The target was a SnoaL-like domain-containing protein from Ktedonobacter.

Target sequence: MSVAENKKKVLALYKAFNERDLAEIEQVFAESFVDHSTPEQAVGPEGVRTYFAMLYDAIPDLRITIDDLVAEGDRVVIRTSWRGTYAESKEAVYRSMIQIFHVGQGKIQGEWNEGGDLLPKD

Starting binder sequence: RRRRYDRIRLRPRRVDGKPYLFVYLEDEDGNVVKIHRIDPDGEITVFEVTRDDDGNIRIRRLR

Folding the sequences together gives this model.
């Protein structure tokens, strides 16, 4: 797949995340997908779906905006801003994340990520 | 609106093979004062974290 197609795949992920389209989220990840920065997460789309569902429960209005995107070869590096309201405390929260996606055969095959903890913004 | 916590840390964890999202809520001094455990079906268990006079950490389930 081309660099442009790899970028589109990652952009589709974040669009689906913000739209709560779990079926589309599962379609973008390979069955062998591994989040190398989160070893507790199950391999493949099931692990992603489970984790995202718990995130949505914690922060029901959580949204991600893309701040930067750079791609070369089969890698897409993205810098994102995460904002929402933590449901139990009603506090507005924010964090910044950097993620490196491995995209191959039209699907996200792997991920590495670094990011800060959620900080209350009020 | 006043801030109740200075930091909210999200940590995926497995307990006996079951995936949870642990949420550590820290006060302005950097102490964890509450833990929320979110399971895959959306159930949230709340723990209170306190310190006694000797500095020992105590964790108590609230609900």
């Amino acid at each position: 797949m081309s660099v442009a197609e790899n970028k589109k795949k990652v952009l589709a992920l974040y669009k689906a995340f913000n739209e709560r389209d779990l079926a589309e989220i599962e379609q973008v990840f390979a069955e062998s997908f591994v989040d190398h920065s989160t070893p507790e997460q199950a391999v493949g789309p099931e692990g992603v779906r489970t984790y995202f569902a718990m995130l949505y429960d914690a922060i029901p209005d959580l949204r991600i905006t893309i701040d930067d995107l750079v791609a070369e070869g089969d890698r897409v590096v993205i810098r994102t801003s995460w904002r929402g309201t933590y449901a139990e405390s009603k506090e507005a929260v924010y964090r910044s994340m950097i993620q490196i996606f491995h995209v191959g055969q039209g699907k996200i095959q792997g991920e590495w990520n670094e990011g800060g903890d959620l900080l209350p913004k009020d | 609106r006043r801030r109740r916590y200075d930091r909210i840390r999200l940590r995926p964890r497995r307990v006996d093979g079951k995936p949870y999202l642990f949420v550590y809520l820290e006060d302005e001094d950097g102490n964890v004062v509450k833990i929320h455990r979110i399971d895959p079906d959306g159930e949230i268990t709340v723990f209170e974290v306190t310190r006694d006079d000797d500095g020992n950490i105590r964790i108590r389930r609230l609900r």

Every structure and binding outcome described here was computed rather than measured.

The first step was L21F, and its predicted effect on affinity was strongly detrimental. L21, on the binder's second strand, had rested against the target's helical residues M54 and L55. With phenylalanine there, the binder could not be placed reliably, suggesting that the site had little room for a rigid ring.

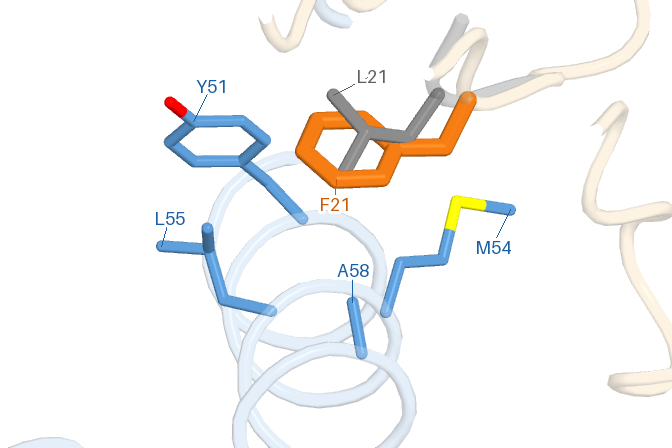
L21F beside target Y51, M54, L55 and A58, with the old side chain gray, the new one orange and target residues blue. In every panel, a dashed line is a polar contact in that particular model; a bond that most other predictions lack is treated as absent in the text.

R13Y, also made from the starting design, was predicted to be unfavorable for binding. R13, on the first strand, had only grazed target E40, yet the tyrosine variant had no dependable binding mode. Losing a positive charge near that glutamate may have mattered, though so faint a contact explains little.

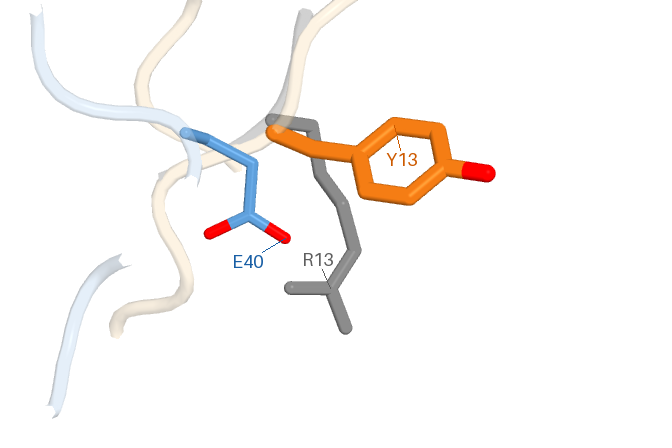
R13Y beside target E40.

Against the target, the I38F form performed better than the starting design in the prediction. On the third strand, isoleucine had touched target M54 and A58. Phenylalanine gave up M54, kept A58 and reached D57 and Y86, its longer, flat side chain apparently bridging the target's helix and strand. I38F became part of the baseline, the best design so far.

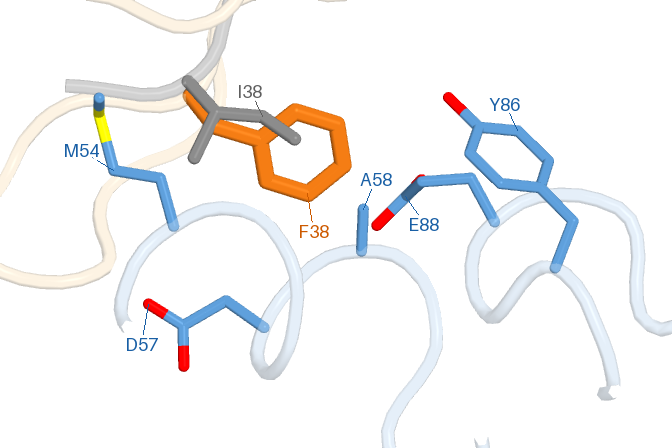
I38F among target M54, D57, A58, Y86 and E88.

With H36I, affinity was expected to fall sharply. H36, also on the third strand, had hydrogen-bonded to target Y86 while lying against both it and E88. Isoleucine cannot supply that side-chain bond, a plausible reason why the variant's placement became uncertain. The baseline kept its histidine.

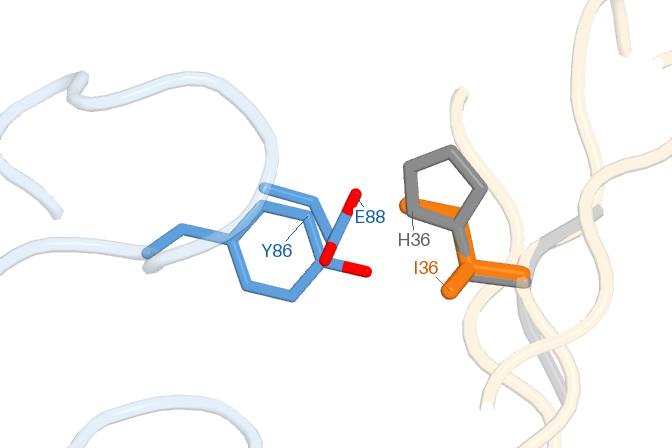
H36I, laid onto the earlier design's pose, beside target Y86 and E88.

Given Y5E+F38Y, the model expected diminished binding. Y38 retained the phenylalanine's partners and added a hydrogen bond to target Y86. However, the binder's loop residue Y5 had leaned on target S89, whereas E5 found no lasting partner, and binder L25 lost its contact with Y86. Either swap could have been responsible, and neither was kept.

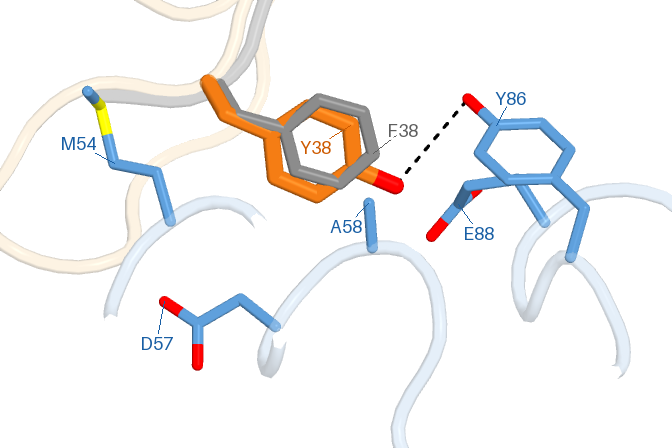
F38Y among target M54, D57, A58, Y86 and E88.

The computed effect of V23F+I44V on affinity was beneficial. On the second strand, V23 had reached only target Y86, while F23 also met A58 and L118. On the fourth strand, V44 touched target E88 just as isoleucine had. Binder F38 gained contact with E88, and L25 slipped from Y86. Fuller hydrophobic packing at position 23 was a likely explanation, although this step did not separate the swaps. Both joined the baseline.

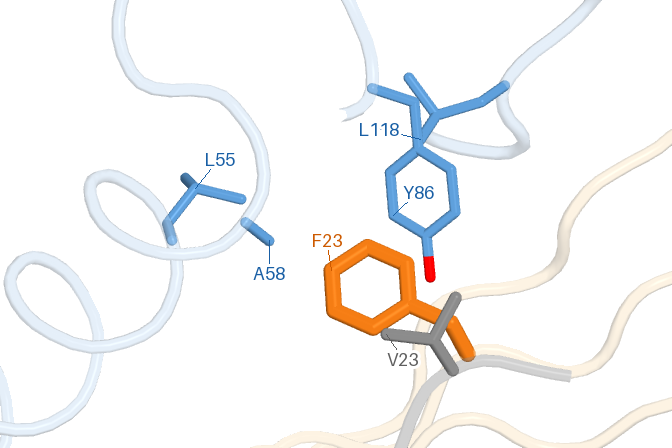
V23F among target L55, A58, Y86 and L118.

R7H+P19K was predicted to be highly unfavorable, and yielded no trustworthy complex. R7, on the first strand, had formed a salt bridge with target D117 and lain against L119. P19, on the second, had touched target T50. The pair removed both a charged anchor and a rigid proline, so the loss could not be assigned to one alone.

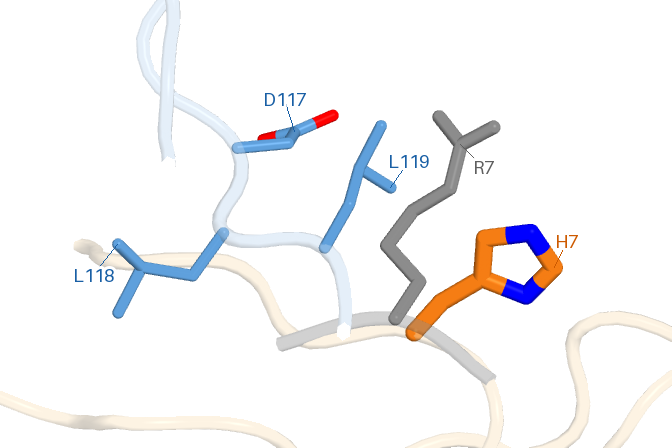
R7H, laid onto the earlier design's pose, beside target D117, L118 and L119.

The R4Q+V44P form performed far worse than the baseline in the calculation. The binder's loop residue R4 had no persistent target contact in the baseline, and V44 had touched target E88. The variant could not be positioned with confidence. Proline lacks a backbone amide hydrogen and may have disturbed the fourth strand, but its effect was not isolated.

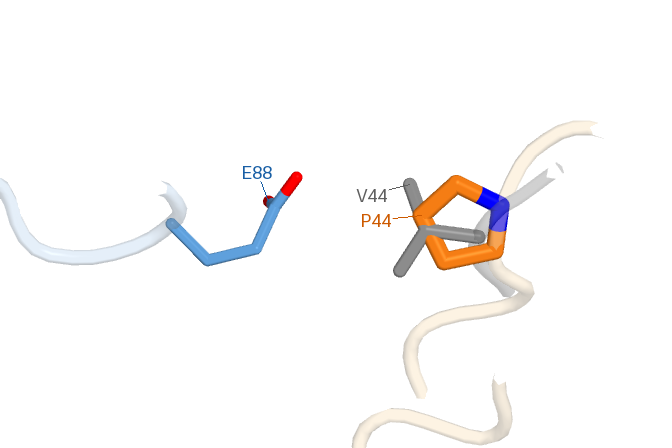
V44P, laid onto the earlier design's pose, beside target E88.

With R7H alone, affinity was expected to drop steeply. The binding mode was again unresolved, so this swap was sufficient without P19K. Histidine is shorter than arginine and mostly uncharged at neutral pH, which probably left it unable to maintain the salt bridge to target D117.

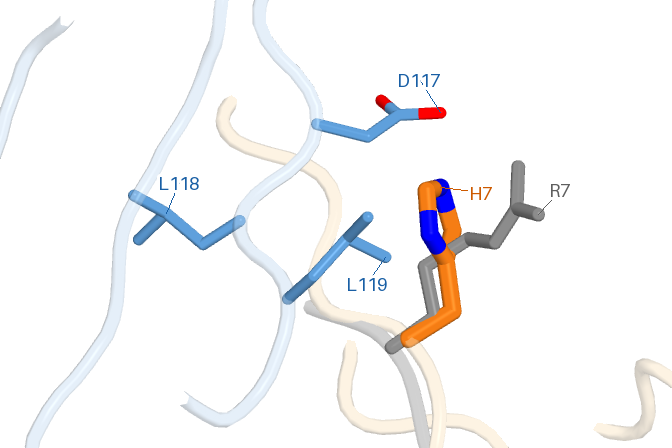
R7H alone, laid onto the earlier design's pose, beside target D117, L118 and L119.

Given D6S+F23L, the model expected greatly diminished binding. Position 6, on the first strand, only brushed target L119 and P120 with either side chain. L23 kept target Y86 but lost A58 and L118. The loosening spread, as binder L21, F38 and P40 parted from target L55, E88 and T50, respectively. These changes pointed toward the missing ring, without proving it responsible.

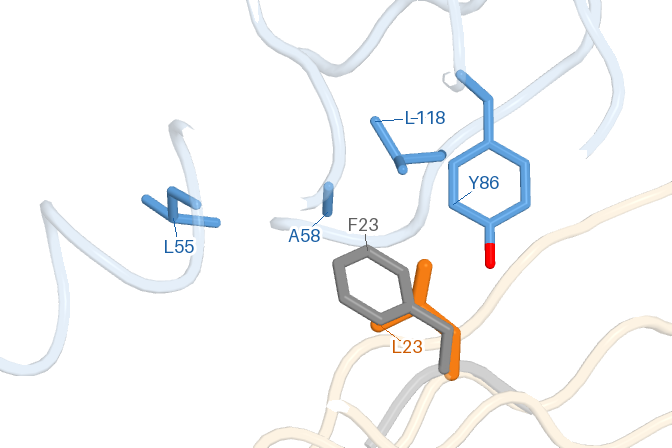
F23L among target L55, A58, Y86 and L118.

The predicted effect of F23M on affinity was severely detrimental. Where phenylalanine had spanned target A58, Y86 and L118, methionine gave no reliable arrangement. Since this swap came alone, it showed that a sizable hydrophobic side chain was not enough. The site seemed to need the shape and rigidity of the phenyl ring.

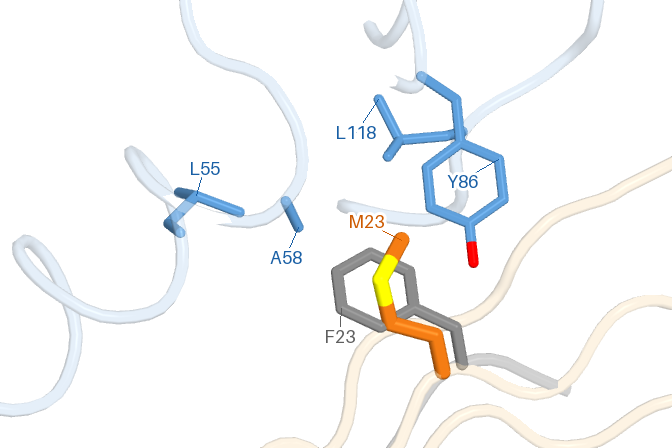
F23M among target L55, A58, Y86 and L118.

The reversion F38I was computed to be very unfavorable for binding. Isoleucine returned to target M54 and A58, giving up D57, Y86 and E88. Binder R9, P40 and V44 also lost their respective contacts with target D117, M54 and E88. The ring at position 38 thus still mattered with F23 present, perhaps because both helped seat the binder's sheet around Y86.

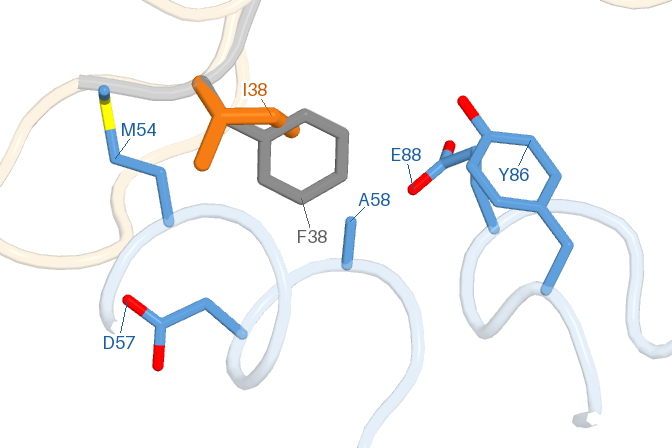
F38I among target M54, D57, A58, Y86 and E88.

Against the target, the R7F+L25V form was modelled as far worse than the baseline, with no well-defined placement. L25, on the second strand, had by then only skimmed target Y86, whereas R7 had held the salt bridge to D117. Phenylalanine offers surface but no charge, so the result fitted a need for that ion pair, though L25V may have contributed.

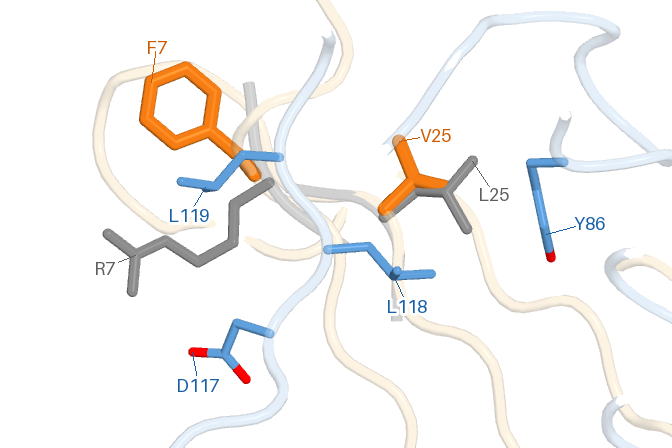
R7F+L25V, laid onto the earlier design's pose, beside target Y86, D117, L118 and L119.

With F23V+D39L, affinity was expected to decrease. V23 again reached target Y86 but neither A58 nor L118, and binder F38 lost E88. On the third strand, D39 had been marginally near target M54, and L39 made only glancing contact with M54 and D57. The smaller side chain at position 23 was the likelier cause, but the contacts did not explain why this pair lost less than D6S+F23L.

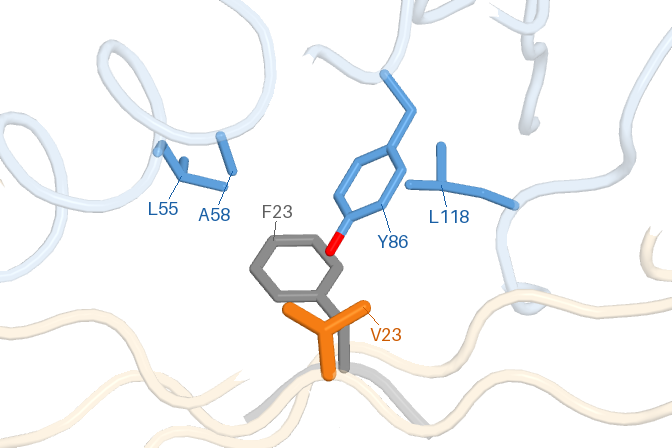
F23V among target L55, A58, Y86 and L118.

Given R14Y+F23W, the model expected much weaker binding and found no convincing complex. R14, on the first strand, had lain against target E40, and tyrosine removed its complementary charge. Tryptophan kept position 23 aromatic but may have been too bulky for the space among target A58, Y86 and L118. The two effects could not be separated.

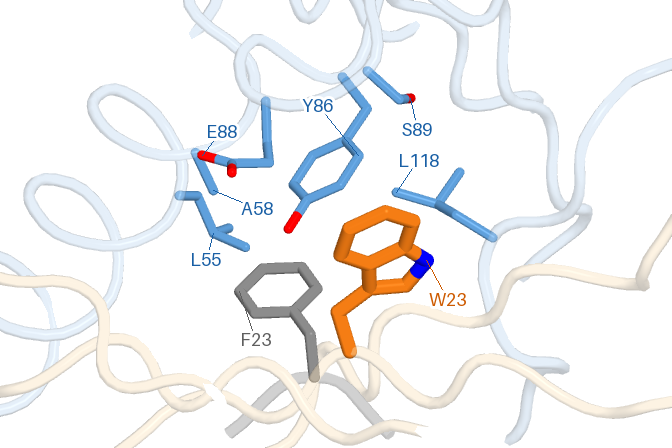
F23W among target L55, A58, Y86, E88, S89 and L118.

For R7V+R9Y, the computed effect on affinity was strongly detrimental. Both first-strand arginines had contacted target D117, R7 through its salt bridge, and without them the binder's position was uncertain. Like histidine and phenylalanine, valine probably could not replace the long, charged side chain at position 7. The share due to R9Y remained unknown.

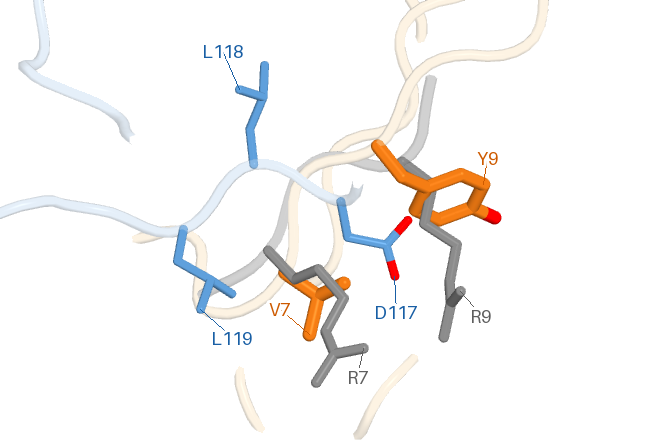
R7V+R9Y, laid onto the earlier design's pose, beside target D117, L118 and L119.

D6S+P40T was predicted to be favorable for binding. S6, like aspartate, stayed at the fringe of target L119 and P120. The binder's loop residue P40 had rested on target T50 and M54, which threonine only grazed, and binder R9 lost contact with D117. The contacts did not account for the gain, and neither swap could be credited alone. Both were kept, and the tolerance of D6S here strengthened the case against F23L in the earlier pair.

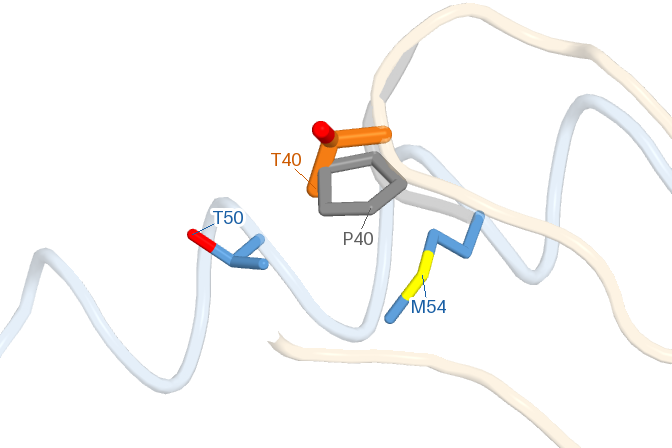
P40T beside target T50 and M54.

The best design overall carried D6S+V23F+I38F+P40T+I44V. It was predicted to bind far better than the starting design, with a confidently modelled interface.

Final binder sequence: RRRRYSRIRLRPRRVDGKPYLFFYLEDEDGNVVKIHRFDTDGEVTVFEVTRDDDGNIRIRRLR

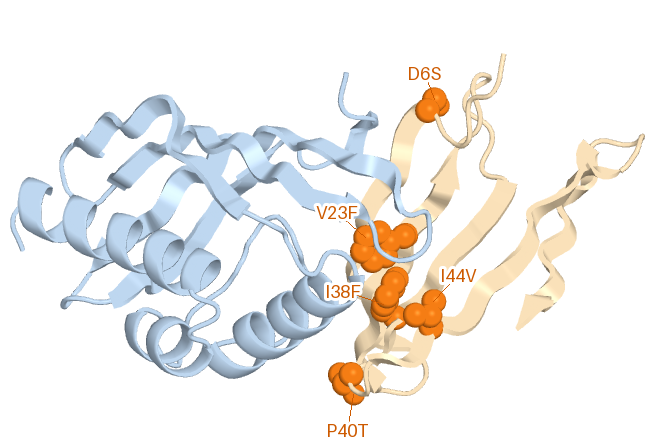
The whole final complex, with the target pale blue, the binder pale orange and side chains that differ from the start as orange spheres.

For this target, the predictions favored a binder that gathered its side chains around target Y86. Phenylalanine suited binder position 23, where it reached target A58, Y86 and L118, and position 38, where it met D57, A58, Y86 and E88. Beside them, H36 supplied a hydrogen bond to Y86, while the helical patch of target Y51, M54 and L55 preferred leucine to phenylalanine at position 21. On the first strand, the predictions favored R7 for its salt bridge to target D117, and R13 over tyrosine near E40. The final model also held a backbone hydrogen bond from binder I8 to target L118 and a salt bridge from binder R63 to target E88, although no step varied those positions.

The changes to avoid, by these predictions, were loss of the charge at position 7, isoleucine at 36 or 38, and methionine at 23. Valine, leucine and tryptophan at 23, tyrosine at 38 and proline at 44 were also suspect, though each swap came with another. The predictions favored hydrophobic side chains matched in shape to each site, with the polar anchors left intact.